# Mutating a nanobody against an Allacma fusca reductase-like protein

The target is an NADPH-dependent FMN reductase-like domain-containing protein from Allacma fusca, possibly just one domain of it.

Target sequence: MATPNKLKIVVFYGSTRTGRLVERVGAFVKKVLVDKGLEPLIFDPEEMNFEMLKCALHFYPNRDDAPQWLKDADAVIRDADGFLVVSTEYNSSIPPALSNMLDHFPPASFRHRPVGILTYAKGYWGGIRAGVVLKPFLSDFGLVTIPANCPIPTAGEVFDAAGNCKEERIAKRVERLVNELRWYSAALKSYRSIETLPPPPMNALA

Starting nanobody: QVQLVESGGGLVQVGGSLRLSCVVSGSASIISDNGWYRQAPGKRREMVADIDRNDILYYAGSVKGRFTISRDNAKKTSYLQMNNVKPEDTGVYYCRLQKRLFYWGQGTQVTVSS

Backbone model:
Amino acid sequence: MATPNKLKIVVFYGSTRTGRLVERVGAFVKKVLVDKGLEPLIFDPEEMNFEMLKCALHFYPNRDDAPQWLKDADAVIRDADGFLVVSTEYNSSIPPALSNMLDHFPPASFRHRPVGILTYAKGYWGGIRAGVVLKPFLSDFGLVTIPANCPIPTAGEVFDAAGNCKEERIAKRVERLVNELRWYSAALKSYRSIETLPPPPMNALA
Amino acid sequence: QVQLVESGGGLVQVGGSLRLSCVVSGSASIISDNGWYRQAPGKRREMVADIDRNDILYYAGSVKGRFTISRDNAKKTSYLQMNNVKPEDTGVYYCRLQKRLFYWGQGTQVTVSS
Repeated sequence: MATPNKLKIVVFYGSTRTGRLVERVGAFVKKVLVDKGLEPLIFDPEEMNFEMLKCALHFYPNRDDAPQWLKDADAVIRDADGFLVVSTEYNSSIPPALSNMLDHFPPASFRHRPVGILTYAKGYWGGIRAGVVLKPFLSDFGLVTIPANCPIPTAGEVFDAAGNCKEERIAKRVERLVNELRWYSAALKSYRSIETLPPPPMNALA
Repeated sequence: QVQLVESGGGLVQVGGSLRLSCVVSGSASIISDNGWYRQAPGKRREMVADIDRNDILYYAGSVKGRFTISRDNAKKTSYLQMNNVKPEDTGVYYCRLQKRLFYWGQGTQVTVSS
């Protein structure tokens, strides 16, 4: 009986603010991904130091002229089996660090893989408004947004500094999101090995 | 520029122990997000253990309780302590550092024999 290769999940963090909660939330999410047998790769815009977008990878006339770090990051995206966004909300919408980071990459690098959306906030709504805005944004990259929602209210109280979750119902919500992401990632990976992908839409061509 | 050099690999008997080291040199000054990965013949490289910039530890289920990742930022060195090794632990072990770029070492072979 052959052991299948672990599914690679690229995780996008959405904040670079001082004291940002994504470090706690993301640490718990990473623990859940690892515990479920997935291989997380974190794209943290603070650590990766994405500058304000000047030229996305697919707009370089000669791809060889693009910075090596950008080409390397794109290769990780192209090799991923699925994606997870871990984001707060800014003014009911997508944080600037998240949209700027994702806009560096061609939509073709993402297409036909699933994406989960986890939002959080200090407030009672858990970033759910950003979650709604994220769906069409991610879909324009050719990603398949999975049905599960995972808004996390009062995230500063729910997670400690070590990334432990203090509330079982929230831990279960994250686990359900990850289980569904695993299922979609495996299903779409399997089918990509069987049938040629449809041609991308015009905005995905790079 | 940034170089990662693994050492400490070799032949080890089932149930034995081995300690891998990864030294960072070049322009990188400290280890922030650091991990150990392994690749068995014919398989994709897989995560074994990881330590993030906040010292939170992550382990693949297959090694939890047996392997320990640690680091010494003053020595710019990451360690993987491998205890109670099993035949399935055989492979090339790679050190990874993530900053703006993804940096990998050349790998060190670990072979577990009965």

The site spans a helix carrying target E23, K30 and K31, a strand around F43, the stretch from E47 to E51, and a helix carrying W69 and V76. Numbering is sequential along each chain, not by an antibody scheme.

Every structure and effect here is computed, and none is measured. Each round mutates the parent, the best design so far.

## Round 1: N54G/Y58P

In the binder's CDR2, N54 hydrogen-bonds to target E23, and Y58 lies against target A27, K30 and K31. Claim: N54G/Y58P binds better than the parent. Agree or disagree?

Prediction: Disagree; it binds far worse, with no reliable pose. Glycine has no side chain to hydrogen-bond, and proline may distort the backbone; either could be responsible.

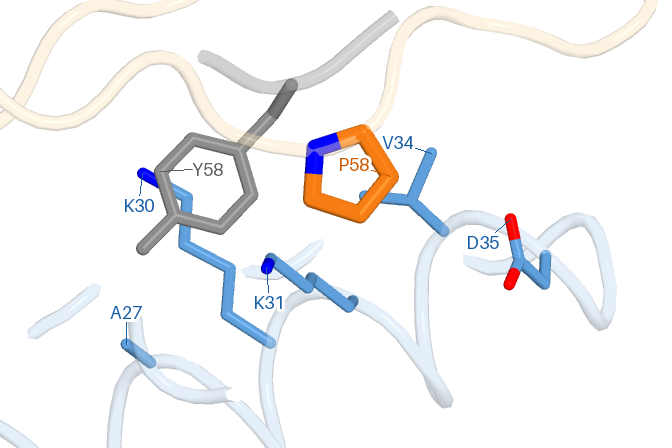
Y58P overlaid on the parent's pose near target A27, K30 and K31, with the old side chain gray, the new orange and target residues blue. Only one of the repeated predictions is pictured each time, with dashes for its possible hydrogen bonds; some don't hold up in repeat predictions, and the text doesn't count them.

## Round 2: Q98Y/R100E

In CDR3, Q98 hydrogen-bonds to the backbone of target I42. R100 does likewise with target N49 and rests on M48 and W69. Our budget covers only improvements. Does Q98Y/R100E qualify?

Prediction: It doesn't; binding drops sharply, and no dependable pose emerges. Glutamate may be repelled by nearby target E47 and E51, while tyrosine may not fit glutamine's place.

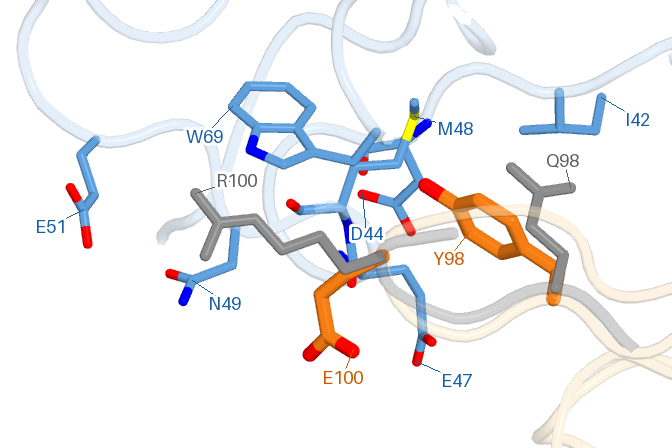
Q98Y/R100E overlaid on the parent's pose near target I42, N49 and W69.

## Round 3: R100W

Now binder R100 changes alone, where it meets target M48, N49 and W69. Is R100W likely to harm binding?

Prediction: Yes, severely, leaving the pose uncertain. Tryptophan offers packing surface, but this spot probably suits arginine's flexible reach and charged, hydrogen-bonding tip.

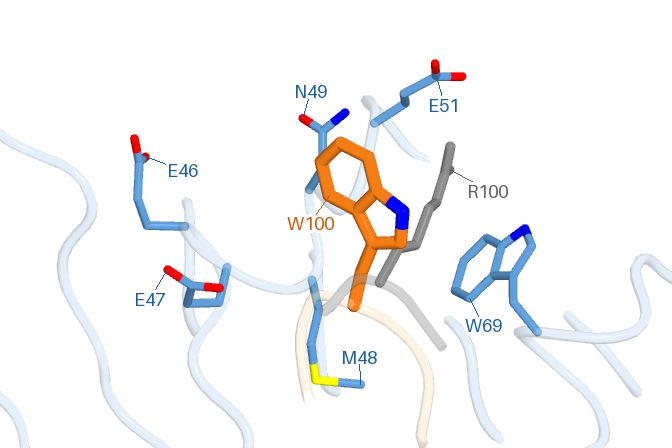
R100W overlaid on the parent's pose near target M48, N49 and W69.

## Round 4: D50Y/F102A

CDR2's D50 forms a salt bridge with target K30, and CDR3's F102 nestles against target F43, M48, A73 and V76. Would D50Y/F102A help or hurt?

Prediction: Hurt, badly; the complex cannot be modelled with confidence. Losing a charge pair and emptying a hydrophobic patch could both contribute.

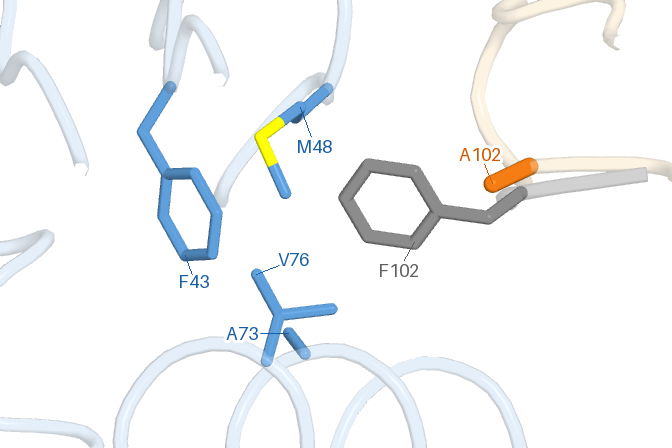
F102A overlaid on the parent's pose near target F43, M48, A73 and V76.

## Round 5: I56F

CDR2's I56 leans on target A162. Claim: I56F improves on the parent. Agree or disagree?

Prediction: Disagree; it binds far worse and has no trustworthy pose. Both side chains are hydrophobic, so the ring's size or shape is the likely problem.

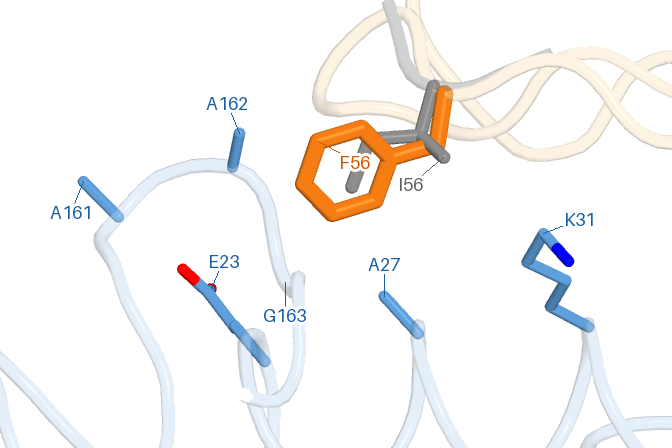
I56F near target A27, A161 and A162.

## Round 6: D50F/Y58E

Binder D50 pairs with target K30, while Y58 covers target A27, K30 and K31. Does D50F/Y58E earn a place in the budget?

Prediction: It doesn't; binding falls steeply, with no settled pose. Glutamate near lysines sounds attractive, but apparently cannot make up for removing both the aspartate and the tyrosine ring.

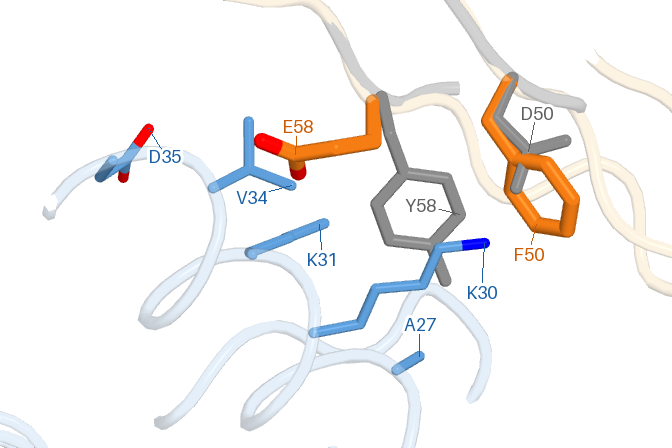
D50F/Y58E overlaid on the parent's pose near target K30 and K31.

## Round 7: S32A/R53K

CDR1's S32 grazes target E47. CDR2's R53 forms salt bridges with target E23, D44 and E47, close to the like-charged R20. Is S32A/R53K likely to be harmful?

Prediction: No, likely beneficial, and this becomes the parent. Binder A32 makes no lasting contact, while K53 keeps the bridges to target E23 and E47, loses D44 and remains near R20. Lysine preserves the charge this acidic patch probably needs, but the contacts do not explain the gain.

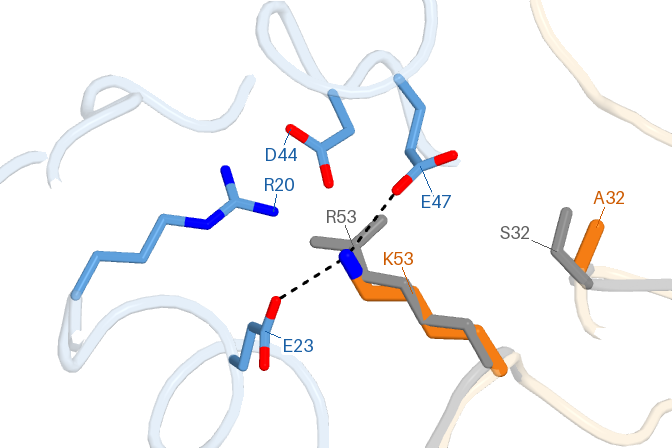
S32A/R53K near target R20, E23, D44 and E47.

## Round 8: A28I/N34V

Neither A28 nor N34, both in CDR1, touches the target consistently. Would A28I/N34V help or hurt?

Prediction: Help, so both mutations are carried forward. The new residues make no lasting contact either. These branched side chains might steady the binder's loop, though that is conjecture.

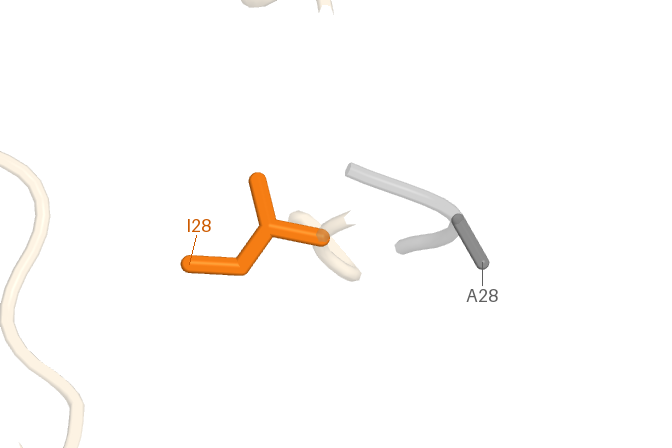
A28I, with the old binder overlaid on the new pose and no target residue close enough to draw.

## Round 9: I56T/Y58M

In this parent, I56 contacts target A162, and Y58 lies along target K30 and K31. Claim: I56T/Y58M is the better binder. Agree or disagree?

Prediction: Disagree; it binds far worse, and its placement is unreliable. Threonine is more polar and methionine lacks a flat ring, so packing may suffer at either position.

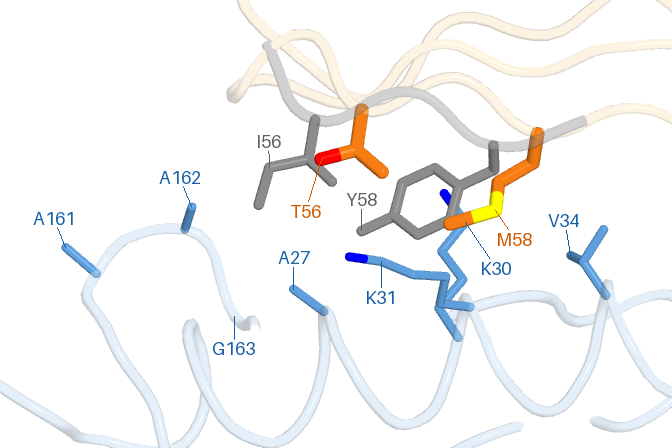
I56T/Y58M near target K30, K31 and A162.

## Round 10: I56P/Y59E

Binder I56 sits against target A162, and CDR2's Y59 only brushes target V34. Is I56P/Y59E worth paying for?

Prediction: No; binding declines greatly, with no credible pose. Proline may bend CDR2 out of shape, although the added charge could also matter.

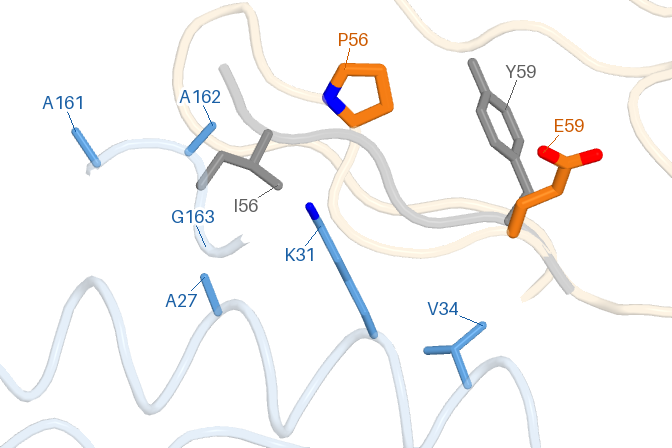
I56P/Y59E overlaid on the parent's pose near target V34 and A162.

## Round 11: Y58S/F102Q

Binder Y58 rests on target K30 and K31, and F102 on target F43 and V76. Is Y58S/F102Q likely to damage binding?

Prediction: Yes, heavily; no convincing pose is found. Both aromatic rings give way to smaller polar groups, which probably cover these surfaces poorly.

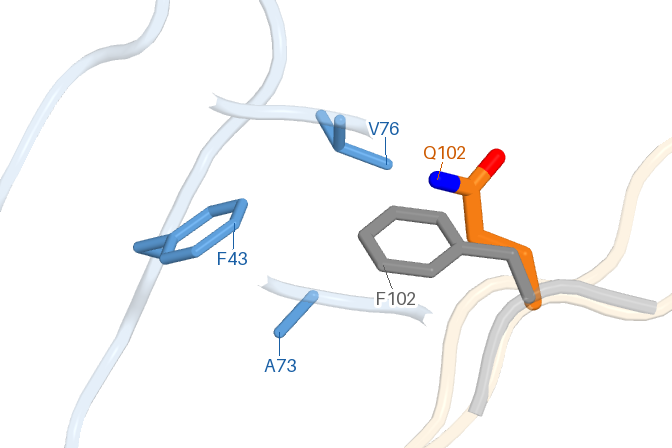
F102Q overlaid on the parent's pose near target F43, A73 and V76.

## Round 12: D50L/R96K

Binder D50 bridges to target K30, and CDR3's R96 lightly touches target L41. Would D50L/R96K help or hurt?

Prediction: Hurt. Binder L50 only skims target K30, and K96 keeps the light touch on target L41. Binder D52 takes over the bridge to K30, while binder K53 loses its bridge to target E47. The rearranged charges may be an imperfect substitute.

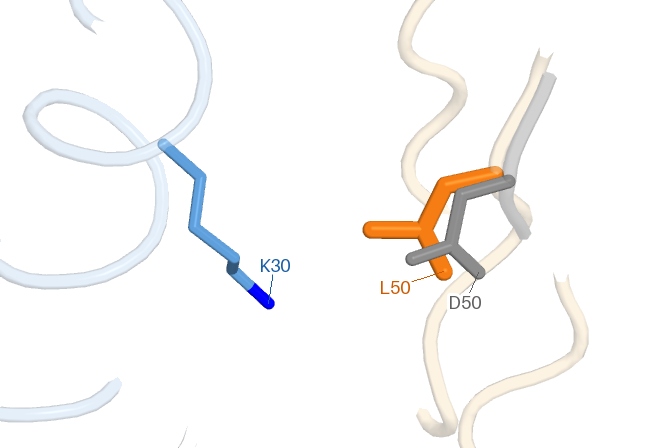
D50L beside target K30.

## Round 13: D52N

In the parent, CDR2's D52 has no persistent target contact. Claim: D52N binds better. Agree or disagree?

Prediction: Disagree; it is about equal, and the parent stays. N52 also stays clear of the target, while binder Y58 gains a hydrogen bond to the backbone of target A27 and contact with target V34. The charge at 52 seems dispensable with D50 present.

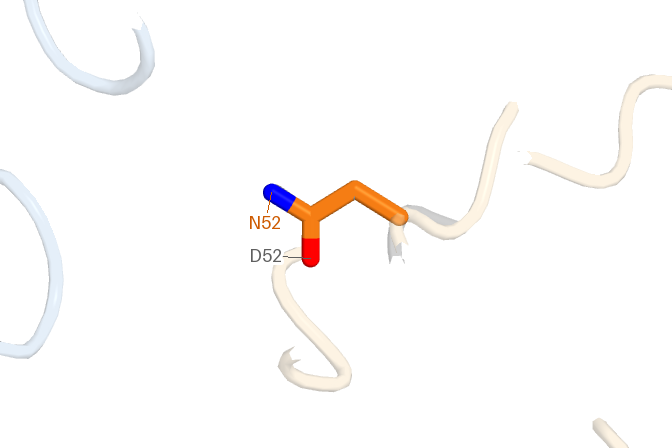
D52N, with no target residue close enough to draw.

## Round 14: I56F

Binder I56 still rests on target A162, but the parent has changed since round 5. Does I56F qualify for the budget now?

Prediction: It doesn't; binding goes down, though less drastically than before. F56 touches target A27 as well as A162. Extra contact need not mean a better fit, and the ring is probably too bulky.

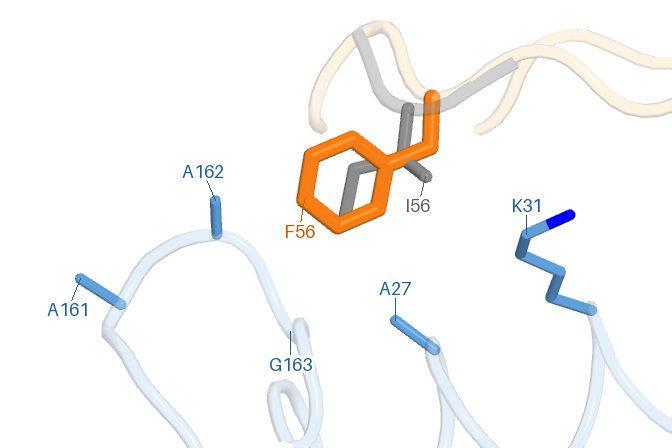
I56F near target A27, K31 and A162.

## Round 15: K53E/F102M

Binder K53 pairs with target E23 and E47, and F102 contacts target F43 and V76. Is K53E/F102M likely to be harmful?

Prediction: Yes, very, and the pose becomes doubtful. Glutamate would face the target's acids, a plausible source of repulsion, and methionine may replace the ring poorly.

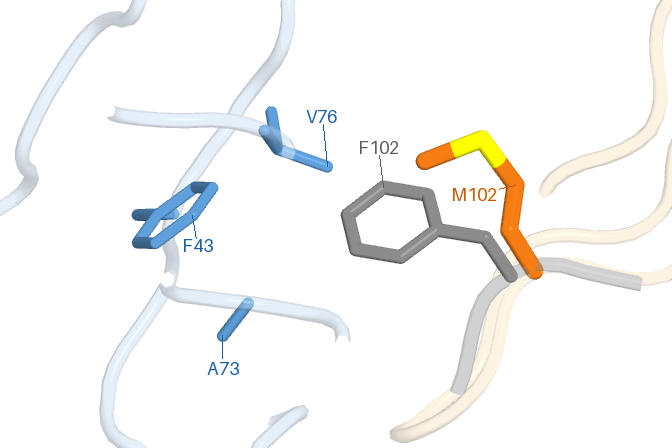
F102M near target F43, A73 and V76.

## Round 16: L101H

CDR3's L101 lies against target W69. Would L101H help or hurt?

Prediction: Help, greatly, making this the new parent. H101 keeps the contact with W69, and neighbouring binder F102 gains contact with target M48. A flat, polar ring may suit the tryptophan and nearby target Q68 and D72 better than leucine does.

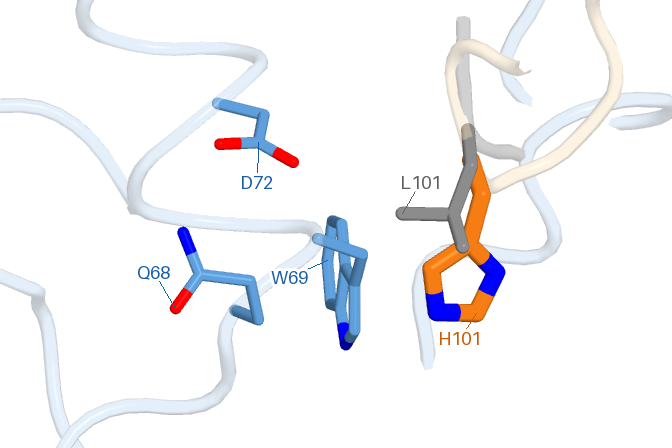
L101H near target Q68, W69 and D72.

## Round 17: Y58H/Y59F

Binder Y58 presses on target K30 and K31, while Y59 grazes target V34. Claim: Y58H/Y59F outperforms the parent. Agree or disagree?

Prediction: Disagree; it binds worse. H58 keeps that packing and adds hydrogen bonds to the backbone of target A27 and K31. F59 still grazes target V34, and binder I56 reaches target A27. These contacts do not account for the decline.

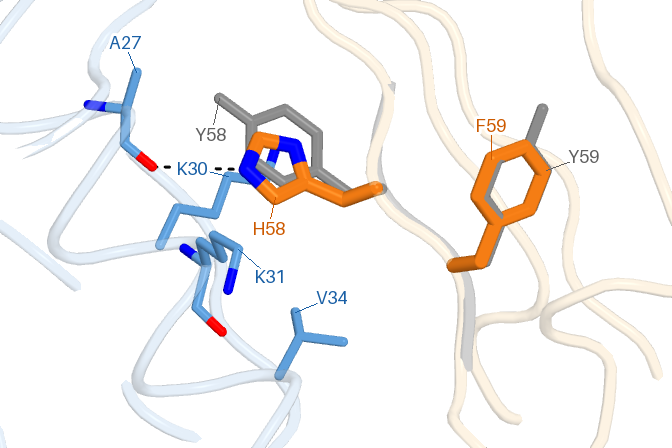
Y58H/Y59F near target A27, K30, K31 and V34.

## Round 18: D50N/R100G

Binder D50 pairs with target K30. R100 now hydrogen-bonds to the backbone of target M48 and N49, rests on them and W69, and bridges to E51. Should D50N/R100G be funded?

Prediction: No; binding goes far down. N50 hydrogen-bonds to target K30, and G100 makes only a backbone hydrogen bond with target E47. Binder D33 gains a bridge to K30, and binder R44 gains bonds to target D79 and D81. However, binder N54 loses its bond to target E23, K53 its packing on target E47, and K99 its bridge to E47. Removing arginine plausibly loosens this whole region, though N50 may share the blame.

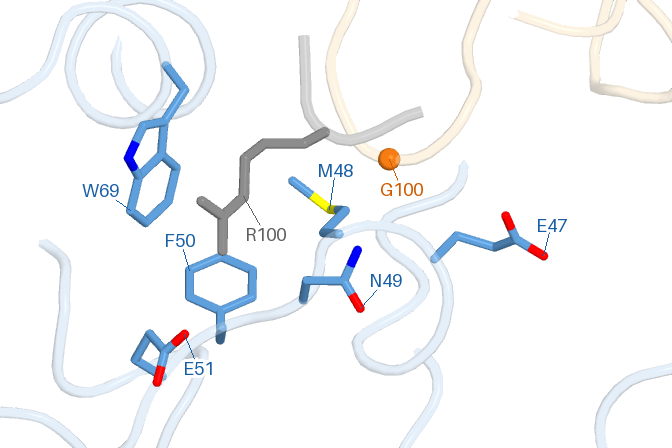
R100G near target E47, M48, N49, E51 and W69.

## What this target wants

The best design is the round 16 variant, A28I/S32A/N34V/R53K/L101H. It has a confidently modelled interface and is predicted to bind far better than the start.

Final sequence: QVQLVESGGGLVQVGGSLRLSCVVSGSISIIADVGWYRQAPGKRREMVADIDKNDILYYAGSVKGRFTISRDNAKKTSYLQMNNVKPEDTGVYYCRLQKRHFYWGQGTQVTVSS

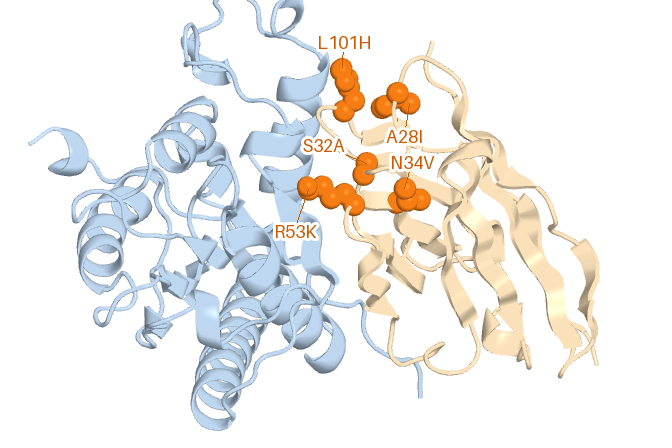
The final complex, with the target pale blue, the binder pale orange and side chains that differ from the start as orange spheres.

In CDR3, the predictions favor arginine at 100 along target M48 to E51, and histidine at 101 against target W69. They also favor keeping F102 on the hydrophobic patch around target F43 and V76, and Q98 bonded to the backbone of target I42.

In CDR2, they favor an acid at 50 for target K30, a positive charge at 53 for target E23 and E47, and a hydrogen-bonding side chain at 54. Isoleucine at 56 and tyrosine at 58 supply the packing. Apart from 52, 56, 100 and 101, positions changed only in pairs, so their individual roles are less certain, including those of the retained CDR1 mutations.

The predictions argue against bulky rings at binder 56 and 100, acids facing the target's acidic stretch, prolines in CDR2, and replacing the aromatics at 58 and 102. They favor modest changes that preserve charge pairing and fit, since added contacts alone do not ensure better predicted binding.